The target is a bacterial DUF86 domain-containing protein, with the sequence: MRTDRLYLADITEAAEDIQRFIGTTTENEFVGHDMMKSAVLQKLMVIGEAASRISAELTARHPEIPWRDIAGFRNIAVHAYFSVDWRIVWATATKDVPALAEQILALQH

The starting design is a 64-residue minibinder, with the sequence: MITEEQKELIDRLAKRFREVEEKGGYANLMALLDFAELKRHGLGEYFEDLTVEELKEFLRRYRR

Predicted starting complex, target first:
């Protein structure tokens, strides 16, 4: 397959972008910031698409990462854009995404 | 007035949520996907007053 390394890098890069977009923004500022919300959501979809392309060999070696469920992010814009709870998006972006990025970086050893 | 199909959806999402949370650390990601799916299937009114933590607790404890 094309290299899993490229898809893993796409995940960590998108995670870094989310942190950069948010910067020092508070949760209340985020939920009122239409442009930032859209940018963060788009990067979550990038993470989901990259996760969906990771090889079965690598996903089988790392069952502690819920690859299939992370891949579900690629469908947010299709399923959820008008029904998304932006406080949950905030929690995902500030807690779950950094944790995922840490796990992905650990796979490089 | 939750339909049988909606009950089956809630059951499936709650089982999935618990499985992912057991693996570690992705509870907010799963709640985001689950809540959006519940809203798309007409259940938004039942959950609109919940905080993120209340929704997660509901999914953790849901039994058919």
């Amino acid at each position: 397959m094309r290299t899993d390394r490229l898809y893993l890098a796409d995940i960590t890069e998108a995670a870094e972008d989310i942190q950069r977009f948010i910067g020092t923004t508070t949760e209340n500022e985020f939920v009122g910031h239409d442009m930032m919300k859209s940018a963060v959501l788009q990067k979550l979809m990038v993470i989901g698409e990259a996760a969906s392309r990771i090889s079965a060999e690598l996903t089988a070696r790392h069952p502690e990462i819920p690859w299939r469920d992370i891949a579900g992010f690629r469908n947010i814009a299709v399923h959820a854009y008008f029904s998304v709870d932006w406080r949950i998006v905030w929690a995902t972006a500030t807690k779950d995404v950094p944790a995922l990025a840490e796990q992905i970086l650990a796979l490089q050893h | 007035m939750i339909t049988e199909e909606q009950k089956e959806l809630i059951d499936r999402l709650a089982k999935r949520f618990r499985e992912v949370e057991e693996k570690g650390g992705y509870a907010n990601l799963m709640a985001l996907l689950d809540f959006a799916e519940l809203k798309r299937h007409g259940l938004g009114e039942y959950f609109e007053d919940l905080t993120v933590e209340e929704l997660k607790e509901f999914l953790r404890r849901y039994r058919r």

The site is mostly helical. It offers nonpolar side chains, including the target's Ile70, Phe73, Ile88 and Val89, alongside polar ones such as Asp69, Ser83, Thr92 and Asp96. The binder meets it mainly through helix 2 and the preceding loop. Each design below makes one mutation in the parent, the best binder up to that point. All structures and outcomes here are computed, so they are plausible predictions that no experiment has checked.

## Design 1: L29I

L29I is predicted to bind more weakly than the starting design. The binder's Leu29, in helix 2, rests against the target's Ile70 and Phe73, and its backbone hydrogen-bonds to Asp96. Isoleucine is equally large but branches closer to the backbone. The mutant has no reliable docked position, so the effect of that shape on the contacts is unknown.

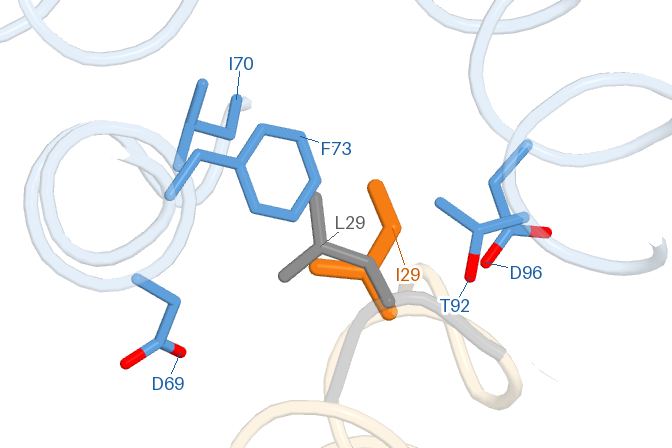
L29I near the target's Asp69, Ile70, Phe73, Thr92 and Asp96, with the old side chain gray, the new one orange and target residues blue. These views use one predicted model apiece and draw its polar contacts as dashes; the text goes by what most predictions agree on, which may be fewer bonds.

## Design 2: L29F

With L29F, the modelled interface deteriorates. Phenylalanine keeps the position nonpolar, but its rigid ring may need more room than leucine has beside the target's Ile70 and Phe73. No well-defined complex emerges to test this idea.

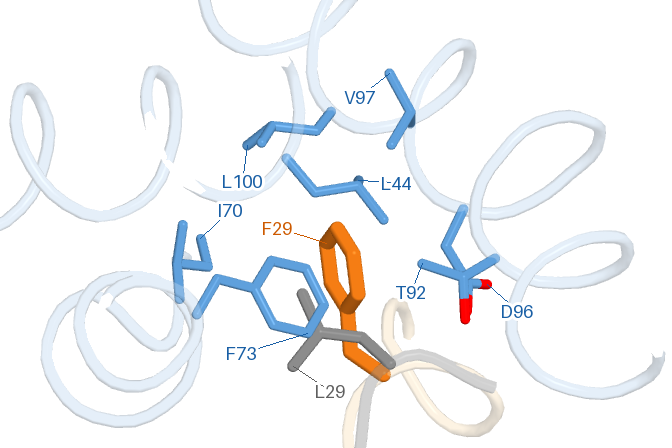
L29F among the target's Leu44, Ile70, Phe73, Thr92, Asp96 and Leu100.

## Design 3: N28S

N28S gives a predicted loss. The binder's Asn28, early in helix 2, lies against the target's Ala91, Thr92 and Asp96. Its backbone hydrogen-bonds to Thr92 and Asp96, and its side chain also bonds to Asp96. Serine is polar but may be too short to do the same, and the mutant's placement is uncertain.

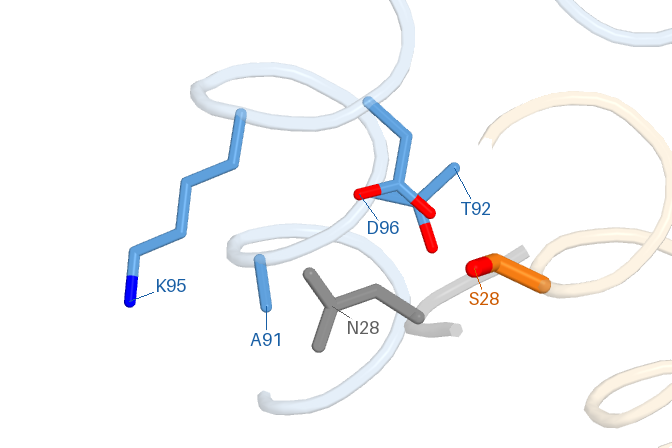
N28S overlaid on the parent complex, near the target's Ala91, Thr92, Lys95 and Asp96.

## Design 4: L29V

L29V is predicted to diminish binding. Valine is a carbon smaller than leucine and may fill the space against the target's Ile70 and Phe73 less completely. This remains an inference, since the binder finds no convincing position on the target.

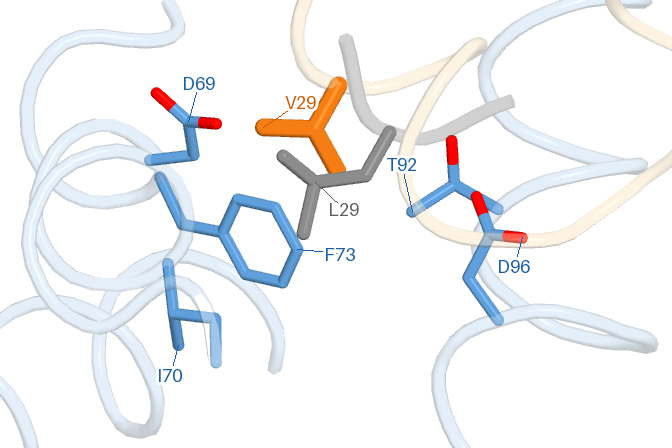
L29V beside the target's Asp69, Ile70, Phe73, Thr92 and Asp96.

## Design 5: N28Q

The N28Q mutant is predicted to bind more weakly. Glutamine keeps the amide of asparagine but carries it one methylene farther out, and the complex cannot be placed with confidence. Together with serine, this suggests that bonding to the target's Asp96 requires a particular reach as well as polarity.

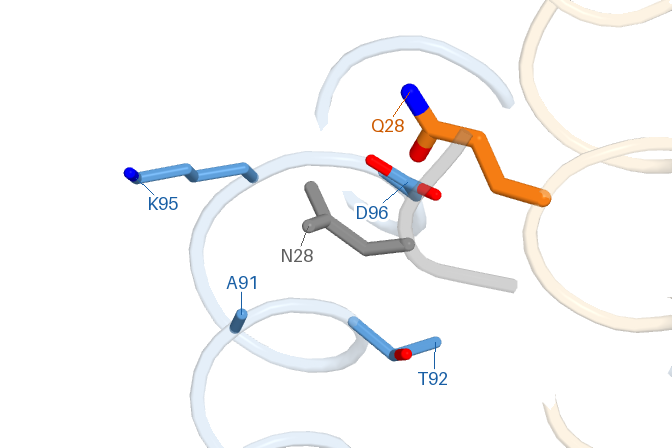
N28Q superimposed on the parent complex, with the target's Ala91, Thr92, Lys95 and Asp96.

## Design 6: R16P

R16P brings a predicted loss. The binder's Arg16, in helix 1, only grazes the target's Asp69. Proline removes a positive charge near that carboxylate and also lacks the backbone NH needed for helical hydrogen bonding. Either could explain why the mutant has no dependable binding arrangement.

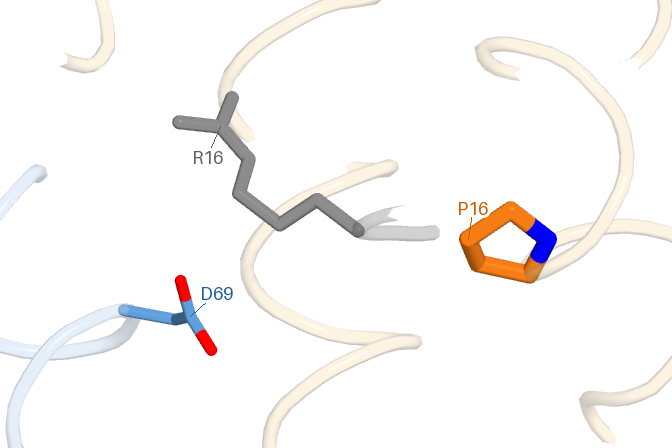
R16P laid over the parent complex, near the target's Asp69.

## Design 7: L29R

The modelled interface deteriorates with L29R, leaving the binder's position unresolved. Although the target's Asp69 and Asp96 are nearby, the leucine side chain packs against nonpolar Ile70 and Phe73. Burying a charged group there would probably cost more than the neighboring acids could repay.

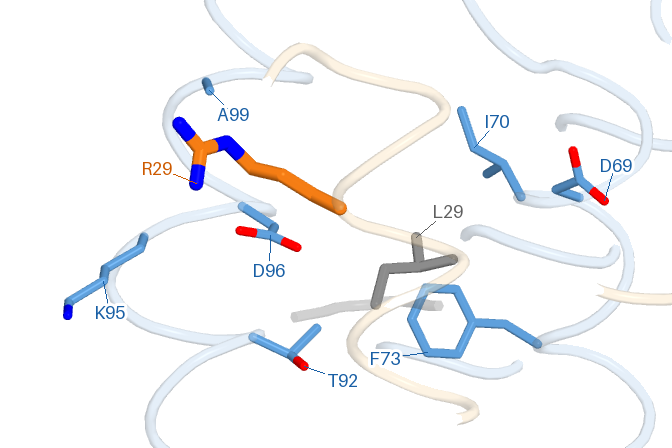
L29R overlaid on the parent complex, amid the target's Asp69, Ile70, Phe73, Lys95 and Asp96.

## Design 8: A36F

A36F is predicted to weaken binding. The binder's Ala36, farther along helix 2, makes only glancing contact with the target's Ser83. A light contact need not mean spare room, and a phenyl ring may crowd this spot. The mutant yields no trustworthy complex in which to check.

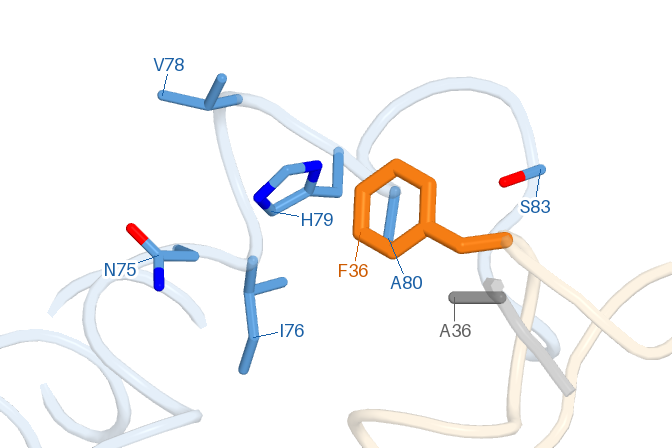
A36F superimposed on the parent complex, near the target's Ile76, His79, Ala80 and Ser83.

## Design 9: A31L

A31L produces a large predicted gain. The binder's Ala31, in helix 2, scarcely reaches the target's Ile88, whereas leucine packs against it. Elsewhere, the binder's Tyr26 gains a hydrogen bond to the backbone of the target's Leu100, and Leu29 gains contact with the target's Thr92. Covering Ile88 with an aliphatic side chain probably helps seat the whole helix. This design becomes the parent.

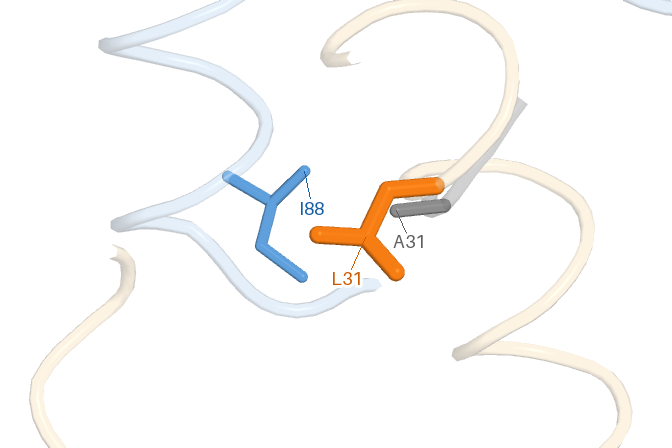
A31L next to the target's Ile88.

## Design 10: Y26F

Y26F is predicted to bind much more weakly than the new parent. The binder's Tyr26, in the loop before helix 2, lies against the target's Pro66, Asp96, Ala99 and Leu100. It hydrogen-bonds to Gln103 and to the backbone of Ala99 and Leu100. Phenylalanine lacks only the hydroxyl, yet the docking becomes uncertain, suggesting that this group helps anchor the loop.

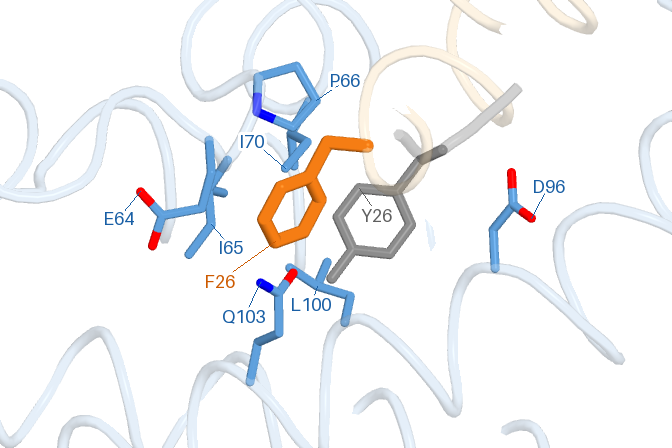
Y26F overlaid on the parent complex, near the target's Pro66, Ile70, Asp96, Leu100 and Gln103.

## Design 11: N28A

N28A causes a large predicted loss, and no clear binding arrangement remains. Alanine could in principle keep the backbone hydrogen bonds to the target's Thr92 and Asp96, but it has no amide to offer Asp96. As with serine and glutamine, the likely problem is losing the specific geometry of asparagine.

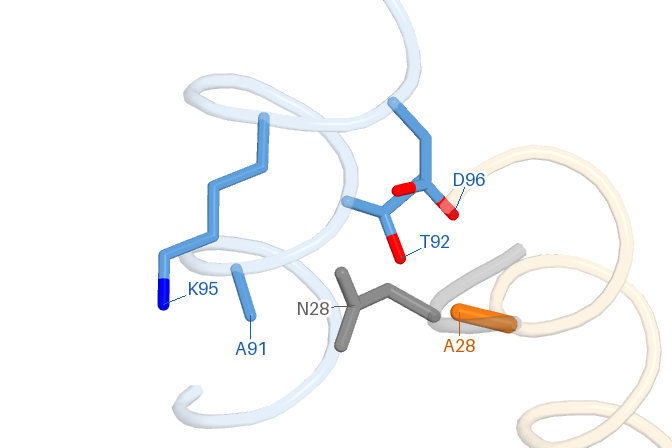
N28A laid over the parent complex, beside the target's Ala91, Thr92, Lys95 and Asp96.

## Design 12: E21H

With E21H, the modelled interface deteriorates sharply and the binder cannot be reliably placed. Its Glu21, in helix 1, has no consistent contact with the target, so the contacts do not explain this result. An indirect effect on the binder's own structure or charge is possible.

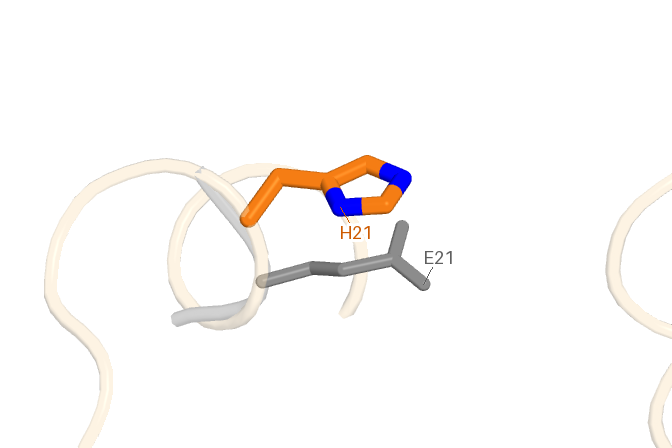
E21H superimposed on the parent complex, with no target residue close enough to draw.

## Design 13: L29I

L29I, now made alongside Leu31, is predicted to bind more tightly. Like leucine, Ile29 packs against the target's Ile70, Phe73 and Asp96 and keeps the backbone hydrogen bond to Asp96. It gives up Thr92 and picks up Asp69, which the binder's Met30 ceases to contact.

This exchange does not obviously account for the gain. The same mutation gave a predicted loss in design 1, and the two parents differ only at position 31. Perhaps Leu31 seats the helix in a way that suits isoleucine's shape. The design with both A31L and L29I becomes the parent.

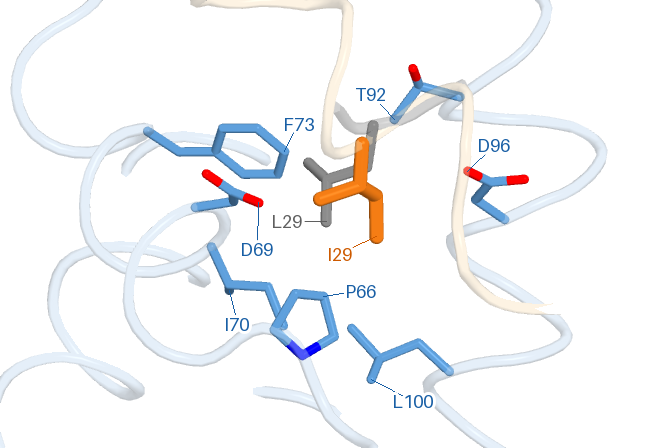
L29I among the target's Pro66, Asp69, Ile70, Phe73, Thr92 and Asp96.

## Design 14: A36H

A36H is predicted to diminish binding. In this parent Ala36 packs against the target's Ser83, while histidine merely brushes Ala80. The binder's Leu32 and Leu33 gain contact with the target's Ile76, but Leu33 leaves Phe73, and the binder's Arg40 loses its hydrogen bond to the backbone of the target's His79. The ring appears to shift this part of the helix.

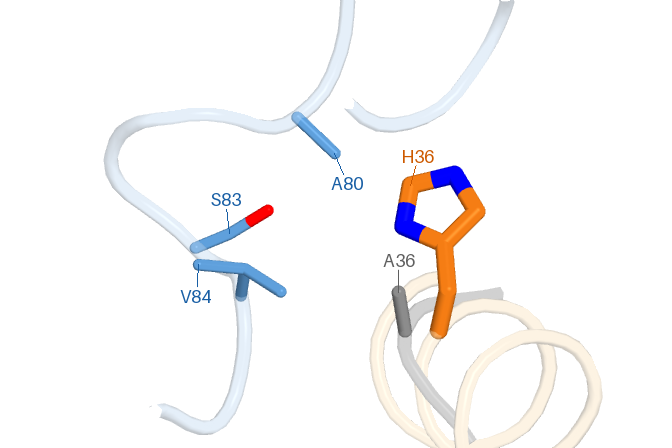
A36H near the target's Ala80, Ser83 and Val84.

## Design 15: V52W

V52W results in a predicted loss. The binder's Val52, in helix 4, sits against the target's Arg87 and Ile88. Tryptophan keeps Ile88 and reaches Ala91 but loses Arg87. Its broad ring may fit this surface less snugly than compact valine does.

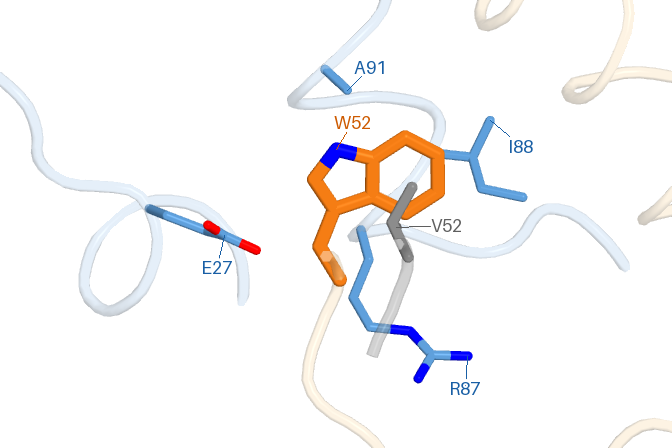
V52W with the target's Glu27, Arg87, Ile88 and Ala91.

## Design 16: L31Y

The L31Y mutant is predicted to bind far more weakly. Leucine's packing on the target's Ile88 gives way to a complex with no settled arrangement. Since leucine outperformed alanine here, the position seems to reward a medium aliphatic side chain, with tyrosine probably too long, rigid or polar.

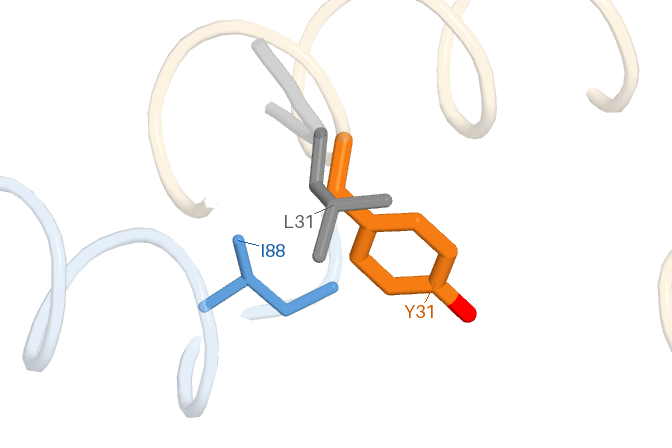
L31Y beside the target's Ile88.

## Design 17: L32I

L32I leads to a large predicted loss. The binder's Leu32, in helix 2, nestles among the target's Phe73, Val84, Ile88, Val89 and Thr92. Isoleucine retains these contacts except for Val84. Leucine's more distant branch may be needed to fill this hydrophobic pocket, so a swap that helps at position 29 need not help nearby.

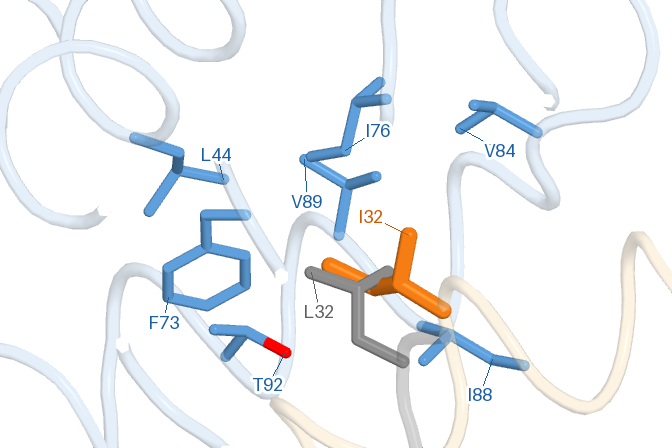
L32I surrounded by the target's Phe73, Ile76, Val84, Ile88, Val89 and Thr92.

## Design 18: A36L

The modelled interface deteriorates with A36L. Leucine keeps alanine's contact with the target's Ser83 and adds Ala80 and Val84, but the binder's Arg40 again loses its hydrogen bond to the target's His79 backbone. As with phenylalanine and histidine, bulk seems to hinder a close approach here, outweighing the added packing.

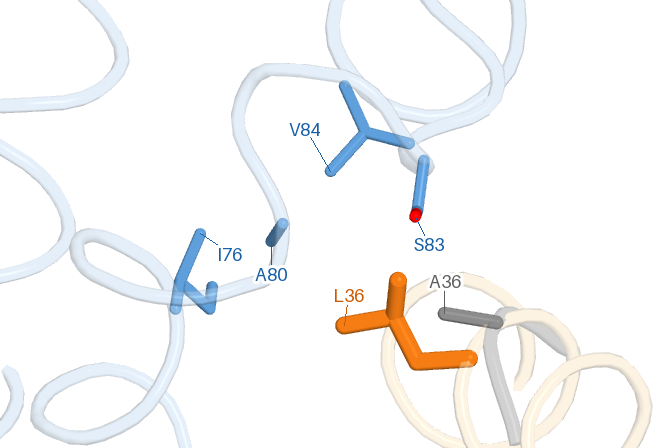
A36L near the target's Ile76, Ala80, Ser83 and Val84.

## The final design

Design 13, carrying A31L and L29I, is the best overall. Its modelled interface is well defined, and it is predicted to bind much more tightly than the starting design.

Its sequence is: MITEEQKELIDRLAKRFREVEEKGGYANIMLLLDFAELKRHGLGEYFEDLTVEELKEFLRRYRR

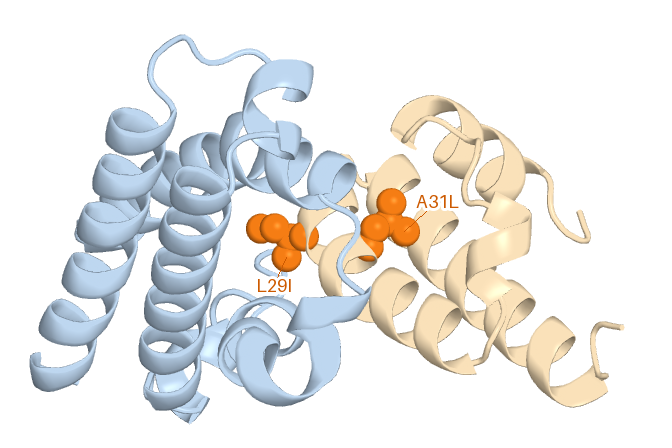
The final complex, with the target pale blue, the binder pale orange and the mutated side chains Ile29 and Leu31 as orange spheres.

The predictions favor a binder that presents closely fitted aliphatic side chains along helix 2. Leucine at position 31 covers the target's Ile88, and leucine at 32 fills the pocket around Phe73, Val84 and Val89. Position 29, against Ile70 and Phe73, does best with isoleucine once Leu31 is present. A compact valine at 52 suits Arg87 and Ile88. The binder's Leu33 and Phe35 extend the packing, though neither was varied.

The favored polar anchors are Tyr26, with its hydroxyl near the target's Ala99, Leu100 and Gln103, and Asn28, bonded to Thr92 and Asp96. In the final model the binder's Arg16 also forms a salt bridge with the target's Asp69, while Lys39 and Arg40 hydrogen-bond to the backbone of Ser83 and His79, respectively. A small alanine at 36 appears to let Arg40 reach its partner.

The predictions argue against removing the Tyr26 hydroxyl, replacing Asn28, enlarging Ala36 or swapping Leu32 for isoleucine. They also disfavor proline at 16, histidine at 21, valine or arginine at 29, and the aromatic rings tried at 29, 31 and 52. Throughout, they favor side chains whose shape fits the target while preserving the neighboring hydrogen bonds.